User: Which surface of the bacterial stress-response A/B barrel domain-containing protein does this nanobody cover?

Target: MIRHIVMFSAKTPADLAAVRDGLAILGGIPHARRFEVGTNTKRDALSSDVDLIVYAEFDDEAALAAYKADPLYAESIARVRHLRDLRVVADYVVEDAVIADRRG

Starting nanobody: QLQLVESGGGLVQPGGSLRLSCEASGFTDGILLTGWYRQAPGKQRELVAYITRLGSIGYADSVKGRFTISRDNAKNTVYLQMNSLRPEDTAIYYCAKLILSSSLSFNFYWGKGTPVTVSS

Here is the predicted structure of the unmutated complex.
């Protein structure tokens, strides 16, 4: 399983809603097991540069590739690219991660 | 109540045409896009075509040049014109609307689906 994490910032505070709505279009792509767009609470002293987080989960590399190839992926880019500054992408394979599972 | 009702599916020969309709009721705001999706037996559901609130349109590569999405806002209806149909287009076709709430939650509202069979 792959966890796909992308952090974004809006160019201006007025652009925040439009960036969020453009990222939410990615939720129409059926290849993700889970998809979220989160607003950074910015309560941490180190978190001032990030406004929005896309979090998605994929069964494998083929699902992630299909997600990036979906027509809605290009639609989201077209809406967001002119309104965002920061875009940082990280992917990791859950089976390779160090995990401390504390659930009951 | 929010409802999506698909119609226009059926049995058709290869090279034939069908027009699907998706009539929506009870939707007021927050709609980001309306899409047509399809699912063949044993396969994952895939996007076929979409139209956004502002009228941007896109298609899956497998249907470009053969399928056309359109809408009639007065009737709250989105259409999928399917031409030059192939056996590979056989699937259940679903209409869906993506709604974004003010809390950054989104919801898919799905129709029941309309089956399309392309066979000789």
């Amino acid at each position: 399983m792959i966890r796909h994490i992308v952090m974004f910032s809006a160019k201006t505070p007025a652009d925040l809603a439009a960036v969020r709505d453009g990222l939410a279009i990615l939720g129409g792509i059926p290849h993700a097991r889970r998809f979220e767009v989160g607003t950074n609470t910015k309560r941490d002293a180190l978190s001032s540069d990030v406004d929005l987080i896309v979090y998605a989960e994929f069964d494998d590399e083929a699902a992630l590739a299909a997600y990036k190839a979906d027509p809605l992926y290009a639609e989201s880019i077209a809406r967001v690219r002119h309104l965002r500054d920061l875009r940082v992408v990280a992917d990791y394979v859950v089976e390779d991660a160090v995990i401390a599972d504390r659930r009951g | 109540q929010l409802q999506l009702v698909e119609s226009g599916g059926g049995l058709v020969q290869p090279g034939g045409s069908l027009r699907l309709s998706c009539e929506a009721s009870g939707f007021t705001d927050g709609i980001l896009l309306t899409g047509w999706y399809r699912q063949a037996p044993g396969k994952q559901r895939e996007l076929v075509a979409y139209i956004t609130r502002l009228g941007s349109i896109g298609y899956a590569d497998s249907v470009k040049g053969r399928f056309t999405i359109s809408r009639d806002n007065a009737k709250n209806t989105v259409y999928l014109q399917m031409n030059s149909l192939r056996p590979e287009d056989t699937a259940i076709y679903y209409c869906a609307k993506l709604i974004l709430s003010s809390s950054l939650s989104f919801n898919f509202y799905w129709g029941k689906g309309t089956p399309v069979t392309v066979s000789s």

Advisor: It covers mainly two helical stretches of the target, Arg20 to Gly28 and Pro71 to Arg79, along with Phe35 on a strand. Small and hydrophobic residues lie among charged ones. All structures and effects on binding here are a prediction model's presumably reasonable guesses, not measurements. Numbering is sequential along each chain, not by an antibody scheme, and each variant is compared with the parent sequence, the best design so far.

User: What does Phe106Leu do in the binder's CDR3?

Advisor: Phe106 rests against target Phe35. With leucine, predicted affinity rises sharply, and this becomes the parent sequence. Leu106 reaches both target Ala24 and Phe35, so the smaller side chain may fit better between helix and strand.

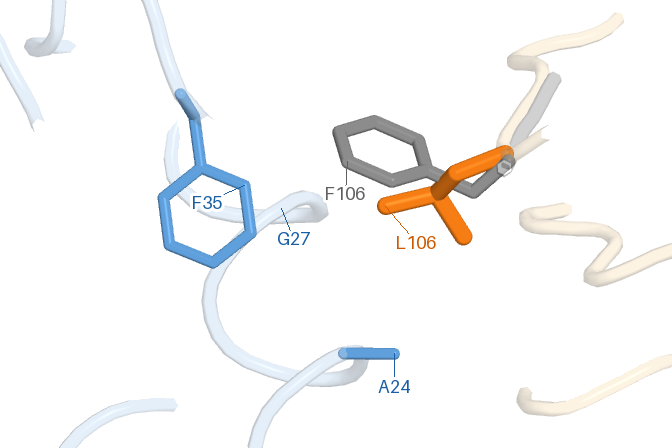
Phe106Leu, with the old side chain gray, the new one orange, and target Ala24, Gly27 and Phe35 blue. These views use one predicted model apiece and draw its polar contacts as dashes; only those that persist from model to model count as bonds in the text.

User: And Leu33Phe with Thr52Val?

Advisor: Leu33 in CDR1 touches target Leu72, while Thr52 in CDR2 meets target Glu75 and hydrogen-bonds to Arg79. Predicted binding is much weaker. No reliable pose emerges; the added bulk or the lost hydroxyl could be responsible.

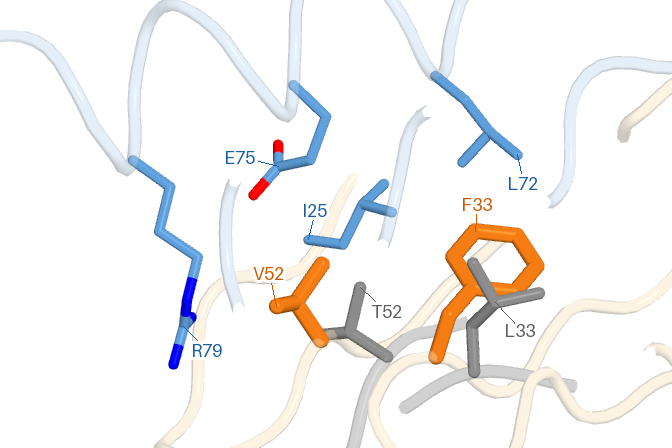
Leu33Phe and Thr52Val near target Ile25, Leu72, Glu75 and Arg79.

User: What about Tyr50Lys in CDR2?

Advisor: Tyr50 lies against target Pro71, Leu72 and Glu75, hydrogen-bonding to the glutamate. The variant scores far below the parent sequence and cannot be placed confidently. A positive charge near Glu75 apparently cannot replace the ring's packing.

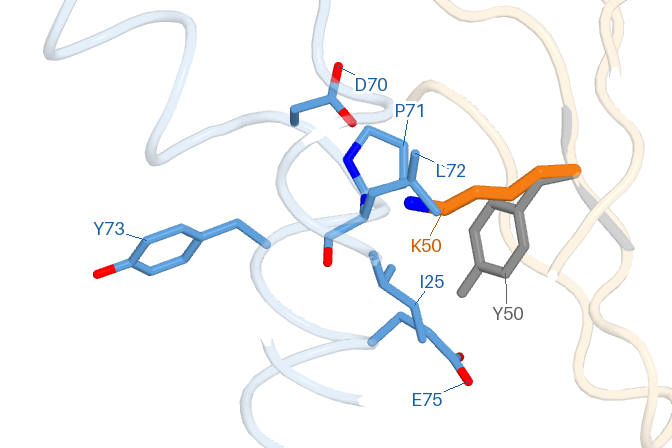
Tyr50Lys laid onto the parent's pose, near target Pro71, Leu72 and Glu75.

User: How does Ser56Trp fare?

Advisor: Ser56 in CDR2 also hydrogen-bonds to target Glu75. The modelled interface deteriorates badly, leaving the pose uncertain. Tryptophan removes the hydroxyl and probably crowds the site.

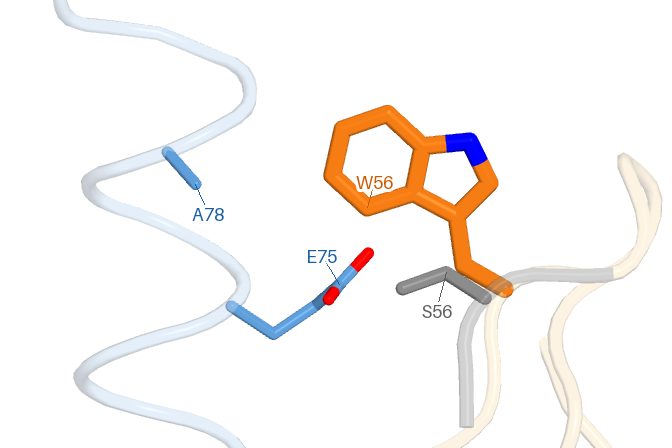
Ser56Trp beside target Glu75 and Ala78.

User: What happens with Leu100Ile?

Advisor: Leu100 in CDR3 leans on target Asp21. Predicted affinity falls. Ile100 only grazes target Arg20, Asp21 and Ala24, perhaps because branching nearer the backbone redirects its bulk.

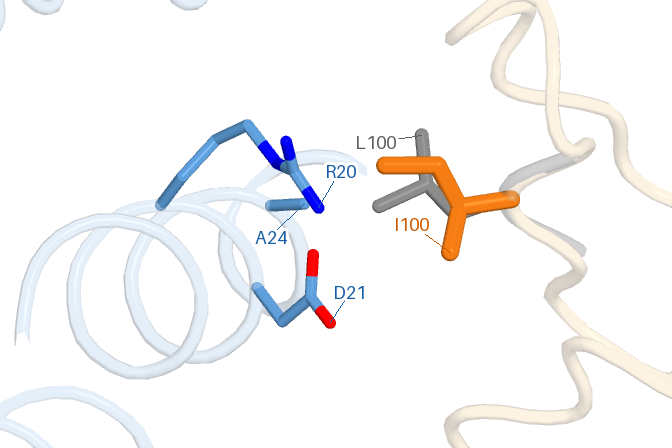
Leu100Ile near target Arg20, Asp21 and Ala24.

User: And Ile99Leu with Phe108Leu, both in CDR3?

Advisor: Ile99 has no lasting target contact, whereas Phe108 covers target Gly27 and Gly28. This is a better predicted binder, and both mutations are kept. Leu99 still makes no steady contact and Leu108 only skims the glycines, but binder Leu98 gains contact with Gly28. The loop may settle better, though neither mutation can be credited alone.

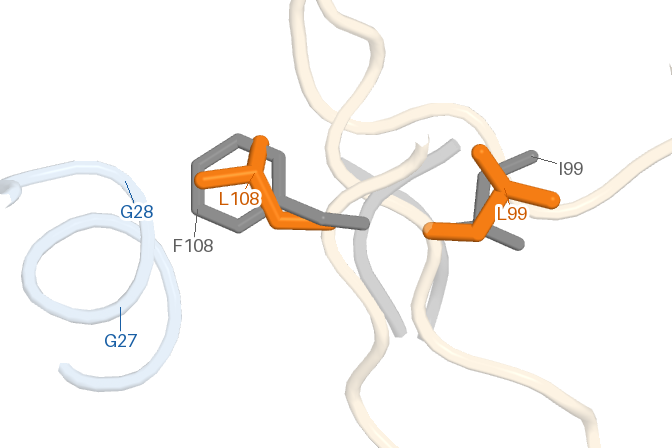
Ile99Leu and Phe108Leu with target Gly27 and Gly28.

User: What does Tyr50Asn do?

Advisor: Tyr50 still spans target Pro71, Leu72 and Glu75. Predicted affinity falls steeply, and no dependable pose is found. Asparagine can form hydrogen bonds but is probably too short to cover this patch.

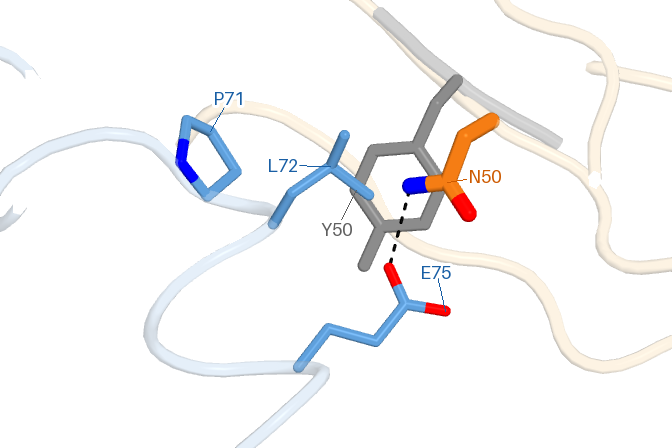
Tyr50Asn beside target Pro71, Leu72 and Glu75.

User: How about Leu98Trp?

Advisor: Leu98 in CDR3 sits on target Ile25, Gly27 and Gly28. The variant is a far poorer predicted binder, with no trustworthy placement. Glycines allow a close approach to the helix, likely leaving little room for an indole ring.

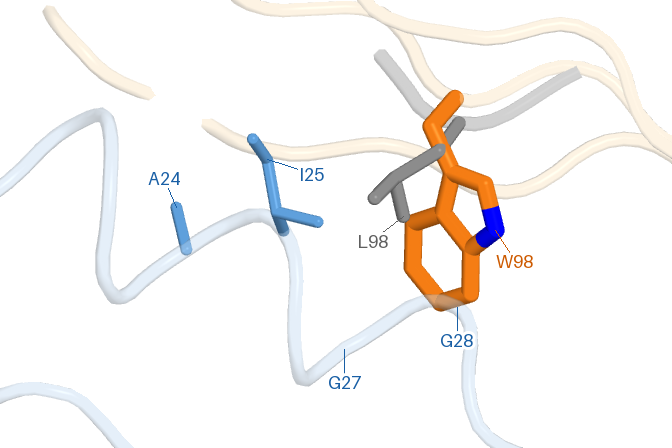
Leu98Trp laid onto the parent's pose, near target Ala24, Ile25, Gly27 and Gly28.

User: And Leu33Tyr with Tyr59Val?

Advisor: Leu33 contacts target Leu72, and Tyr59 in CDR2 brushes target Pro71. The pair scores far below the parent sequence. Tyr33 touches target Ile25, Gly28 and Leu72, and Val59 still brushes Pro71, so the contacts do not explain the loss.

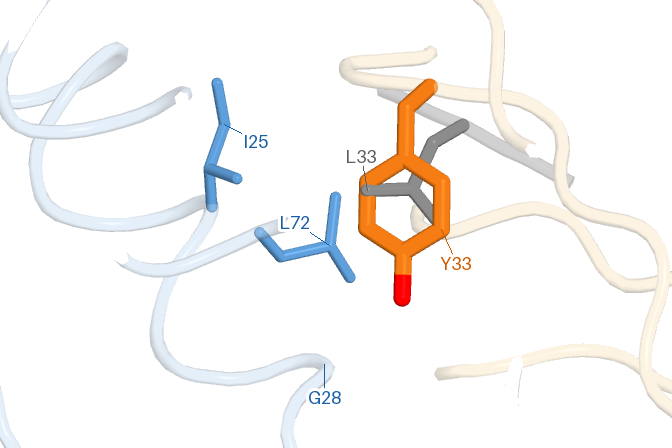
Leu33Tyr among target Ile25, Gly28 and Leu72.

User: What about Tyr59Gln alone?

Advisor: Tyr59 makes only glancing contact with target Pro71. Predicted binding is about the same, and the parent sequence stays. Gln59 is equally peripheral, suggesting that the ring contributes little.

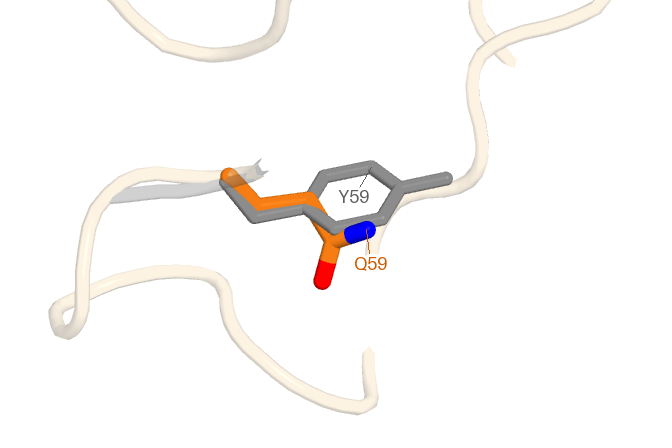
Tyr59Gln, with no target residue close enough to be drawn.

User: What does Arg53Asp do in CDR2?

Advisor: Arg53 has no steady partner on the target. The modelled interface improves, and the mutation joins the parent sequence. Asp53 forms a salt bridge with target Arg79, which binder Leu54 now also touches. Reversing the charge plausibly turns repulsion into attraction.

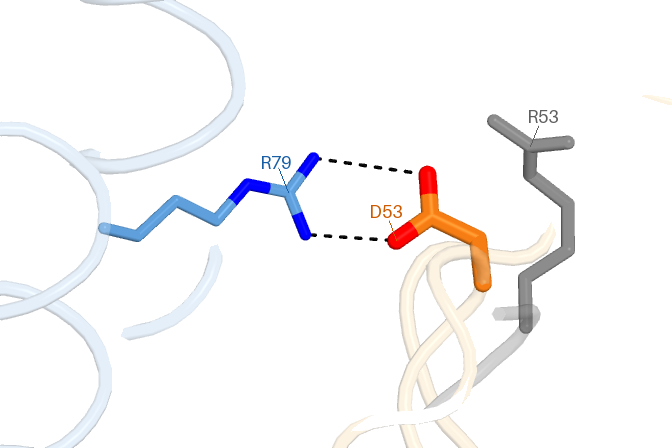
Arg53Asp beside target Arg79.

User: How does Tyr50Asn fare in this parent sequence?

Advisor: Tyr50 again covers target Pro71 and Leu72 and hydrogen-bonds to Glu75. Predicted binding is weaker. Asn50 retains only the Leu72 contact, although a pose now holds, possibly steadied by the new salt bridge.

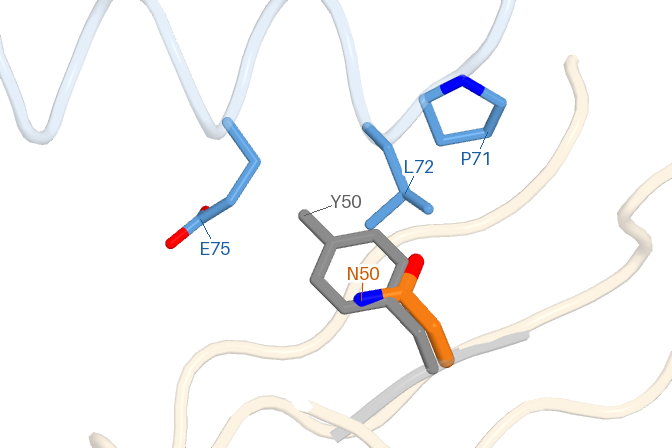
Tyr50Asn with target Pro71, Leu72 and Glu75.

User: And Leu33Phe by itself?

Advisor: Leu33 here touches target Ile25 and Leu72. Predicted affinity is essentially level, so leucine stays. Phe33 keeps both contacts and adds target Gly28, while binder Tyr37 loses target Pro30. This casts suspicion on Thr52Val in the earlier pair, though the parent sequence has since changed.

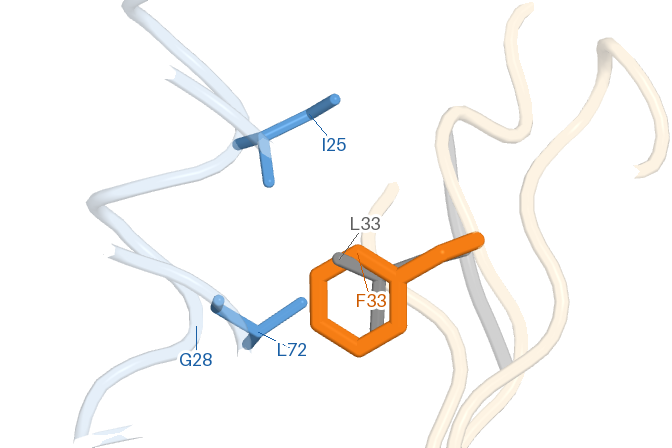
Leu33Phe among target Ile25, Gly28 and Leu72.

User: What about Leu100Glu with Leu106Tyr?

Advisor: Leu100 skims target Arg20, Asp21 and Ala24, while Leu106 rests on target Ala24 and Phe35. The modelled interface deteriorates. Glu100 hardly reaches Arg20; Tyr106 meets Arg20 and Ala24 and hydrogen-bonds to Asp21, but leaves Phe35. An aromatic ring may again suit position 106 less well, though the glutamate could also be responsible.

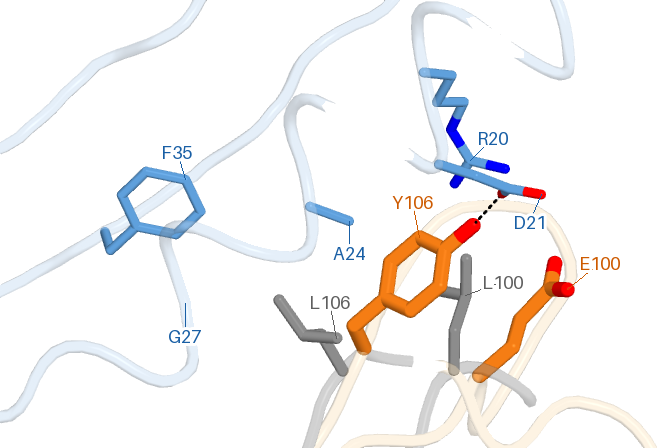
Leu100Glu and Leu106Tyr near target Arg20, Asp21, Ala24 and Phe35.

User: How does Leu33Met compare?

Advisor: Leu33 lies against target Ile25 and Leu72. The variant scores about level with the parent sequence and is not kept. Met33 touches only Leu72, suggesting that this position's contact with Ile25 is dispensable.

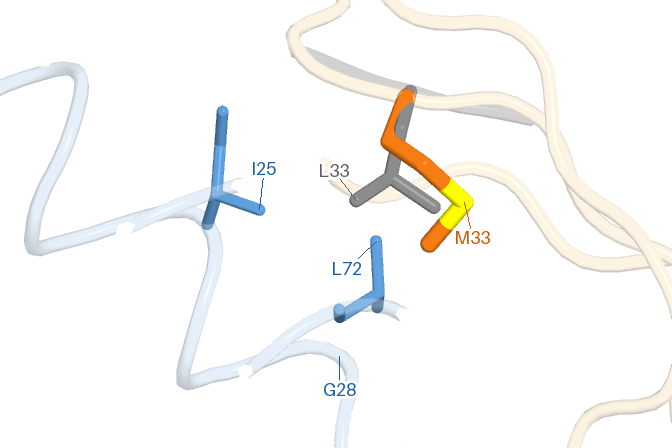
Leu33Met near target Ile25, Gly28 and Leu72.

User: And Ile57Thr in CDR2 with Leu99Ile?

Advisor: Neither original residue contacts the target consistently. Predicted binding is about unchanged, and the parent sequence stands. The replacements make no steady contact either. Restoring Ile99 at no apparent cost hints that Phe108Leu drove the earlier gain, without isolating it.

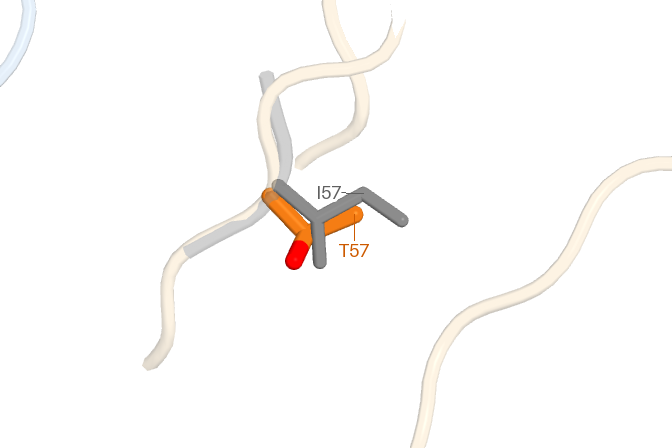
Ile57Thr, with no target residue near enough to be drawn.

User: What does Tyr50Asp do?

Advisor: Tyr50 packs along target Pro71 and Leu72 and hydrogen-bonds to Glu75. Predicted binding is far weaker, with no convincing pose. Aspartate lacks the ring and probably repels Glu75 as well.

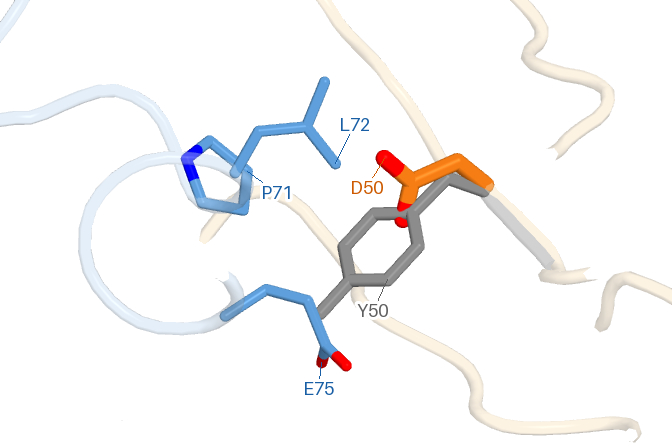
Tyr50Asp laid onto the parent's pose, near target Pro71, Leu72 and Glu75.

User: And Leu54Asp?

Advisor: Leu54 in CDR2 leans on target Arg79. Predicted affinity holds steady, and leucine is retained. Asp54 forms a salt bridge with Arg79 and binder Thr52 gains a hydrogen bond to it, but binder Asp53 loses its bridge. One acid seems simply to replace the other.

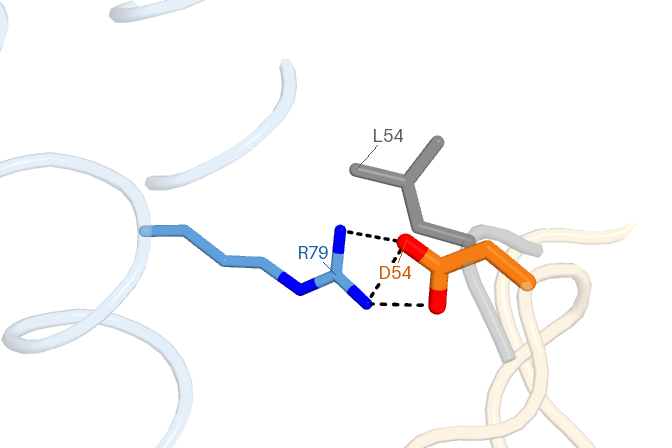
Leu54Asp beside target Arg79.

User: What happens with Leu98Ile?

Advisor: Leu98 now contacts target Ile25 and Gly27. The variant is a poorer predicted binder. Ile98 only grazes that helix, and binder Leu33 and Tyr37 lose target Ile25 and Pro30, respectively. Since the two side chains are isomers, shape is the likely cause.

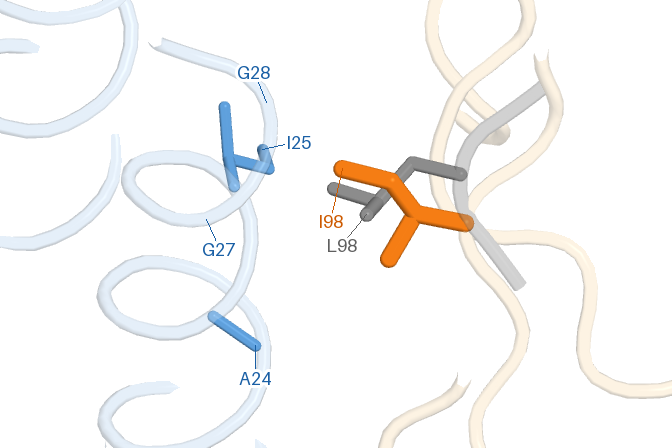
Leu98Ile near target Ala24, Ile25, Gly27 and Gly28.

User: Which design is best overall?

Advisor: It carries Arg53Asp, Ile99Leu, Phe106Leu and Phe108Leu. Its predicted binding is far stronger than the starting nanobody's, and its interface is modelled with confidence.

Its sequence is: QLQLVESGGGLVQPGGSLRLSCEASGFTDGILLTGWYRQAPGKQRELVAYITDLGSIGYADSVKGRFTISRDNAKNTVYLQMNSLRPEDTAIYYCAKLLLSSSLSLNLYWGKGTPVTVSS

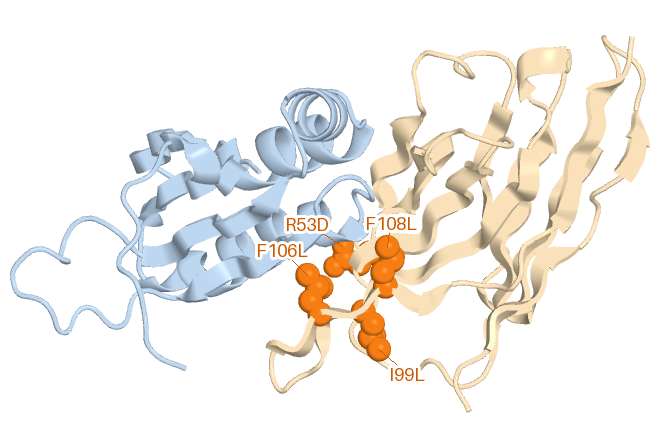
The whole final complex, with the target pale blue, the binder pale orange and side chains that differ from the start as orange spheres.

User: What does this target want from a binder?

Advisor: The predictions favor closely fitting leucines in CDR3: Leu98 on target Ile25 and Gly27, and Leu106 between target Ala24 and Phe35. Leucine also fares better than isoleucine at position 100. Binder position 33, over target Leu72, is more tolerant, accepting leucine, methionine or phenylalanine.

In CDR2 they favor Tyr50 across target Pro71, Leu72 and Glu75, a small hydrogen-bonding residue such as Ser56 beside Glu75, and an acid at position 53 for target Arg79. The framework contributes too, with Tyr37 hydrogen-bonding to the backbone of target Gly28, Gln44 to target His31, and Leu47 covering target Asp70 to Leu72.

They argue against replacing Tyr50 with lysine, asparagine or aspartate, against tryptophan at 56 or 98, against isoleucine at 98, and against phenylalanine at 106. A second acid beside target Arg79 brings no predicted gain.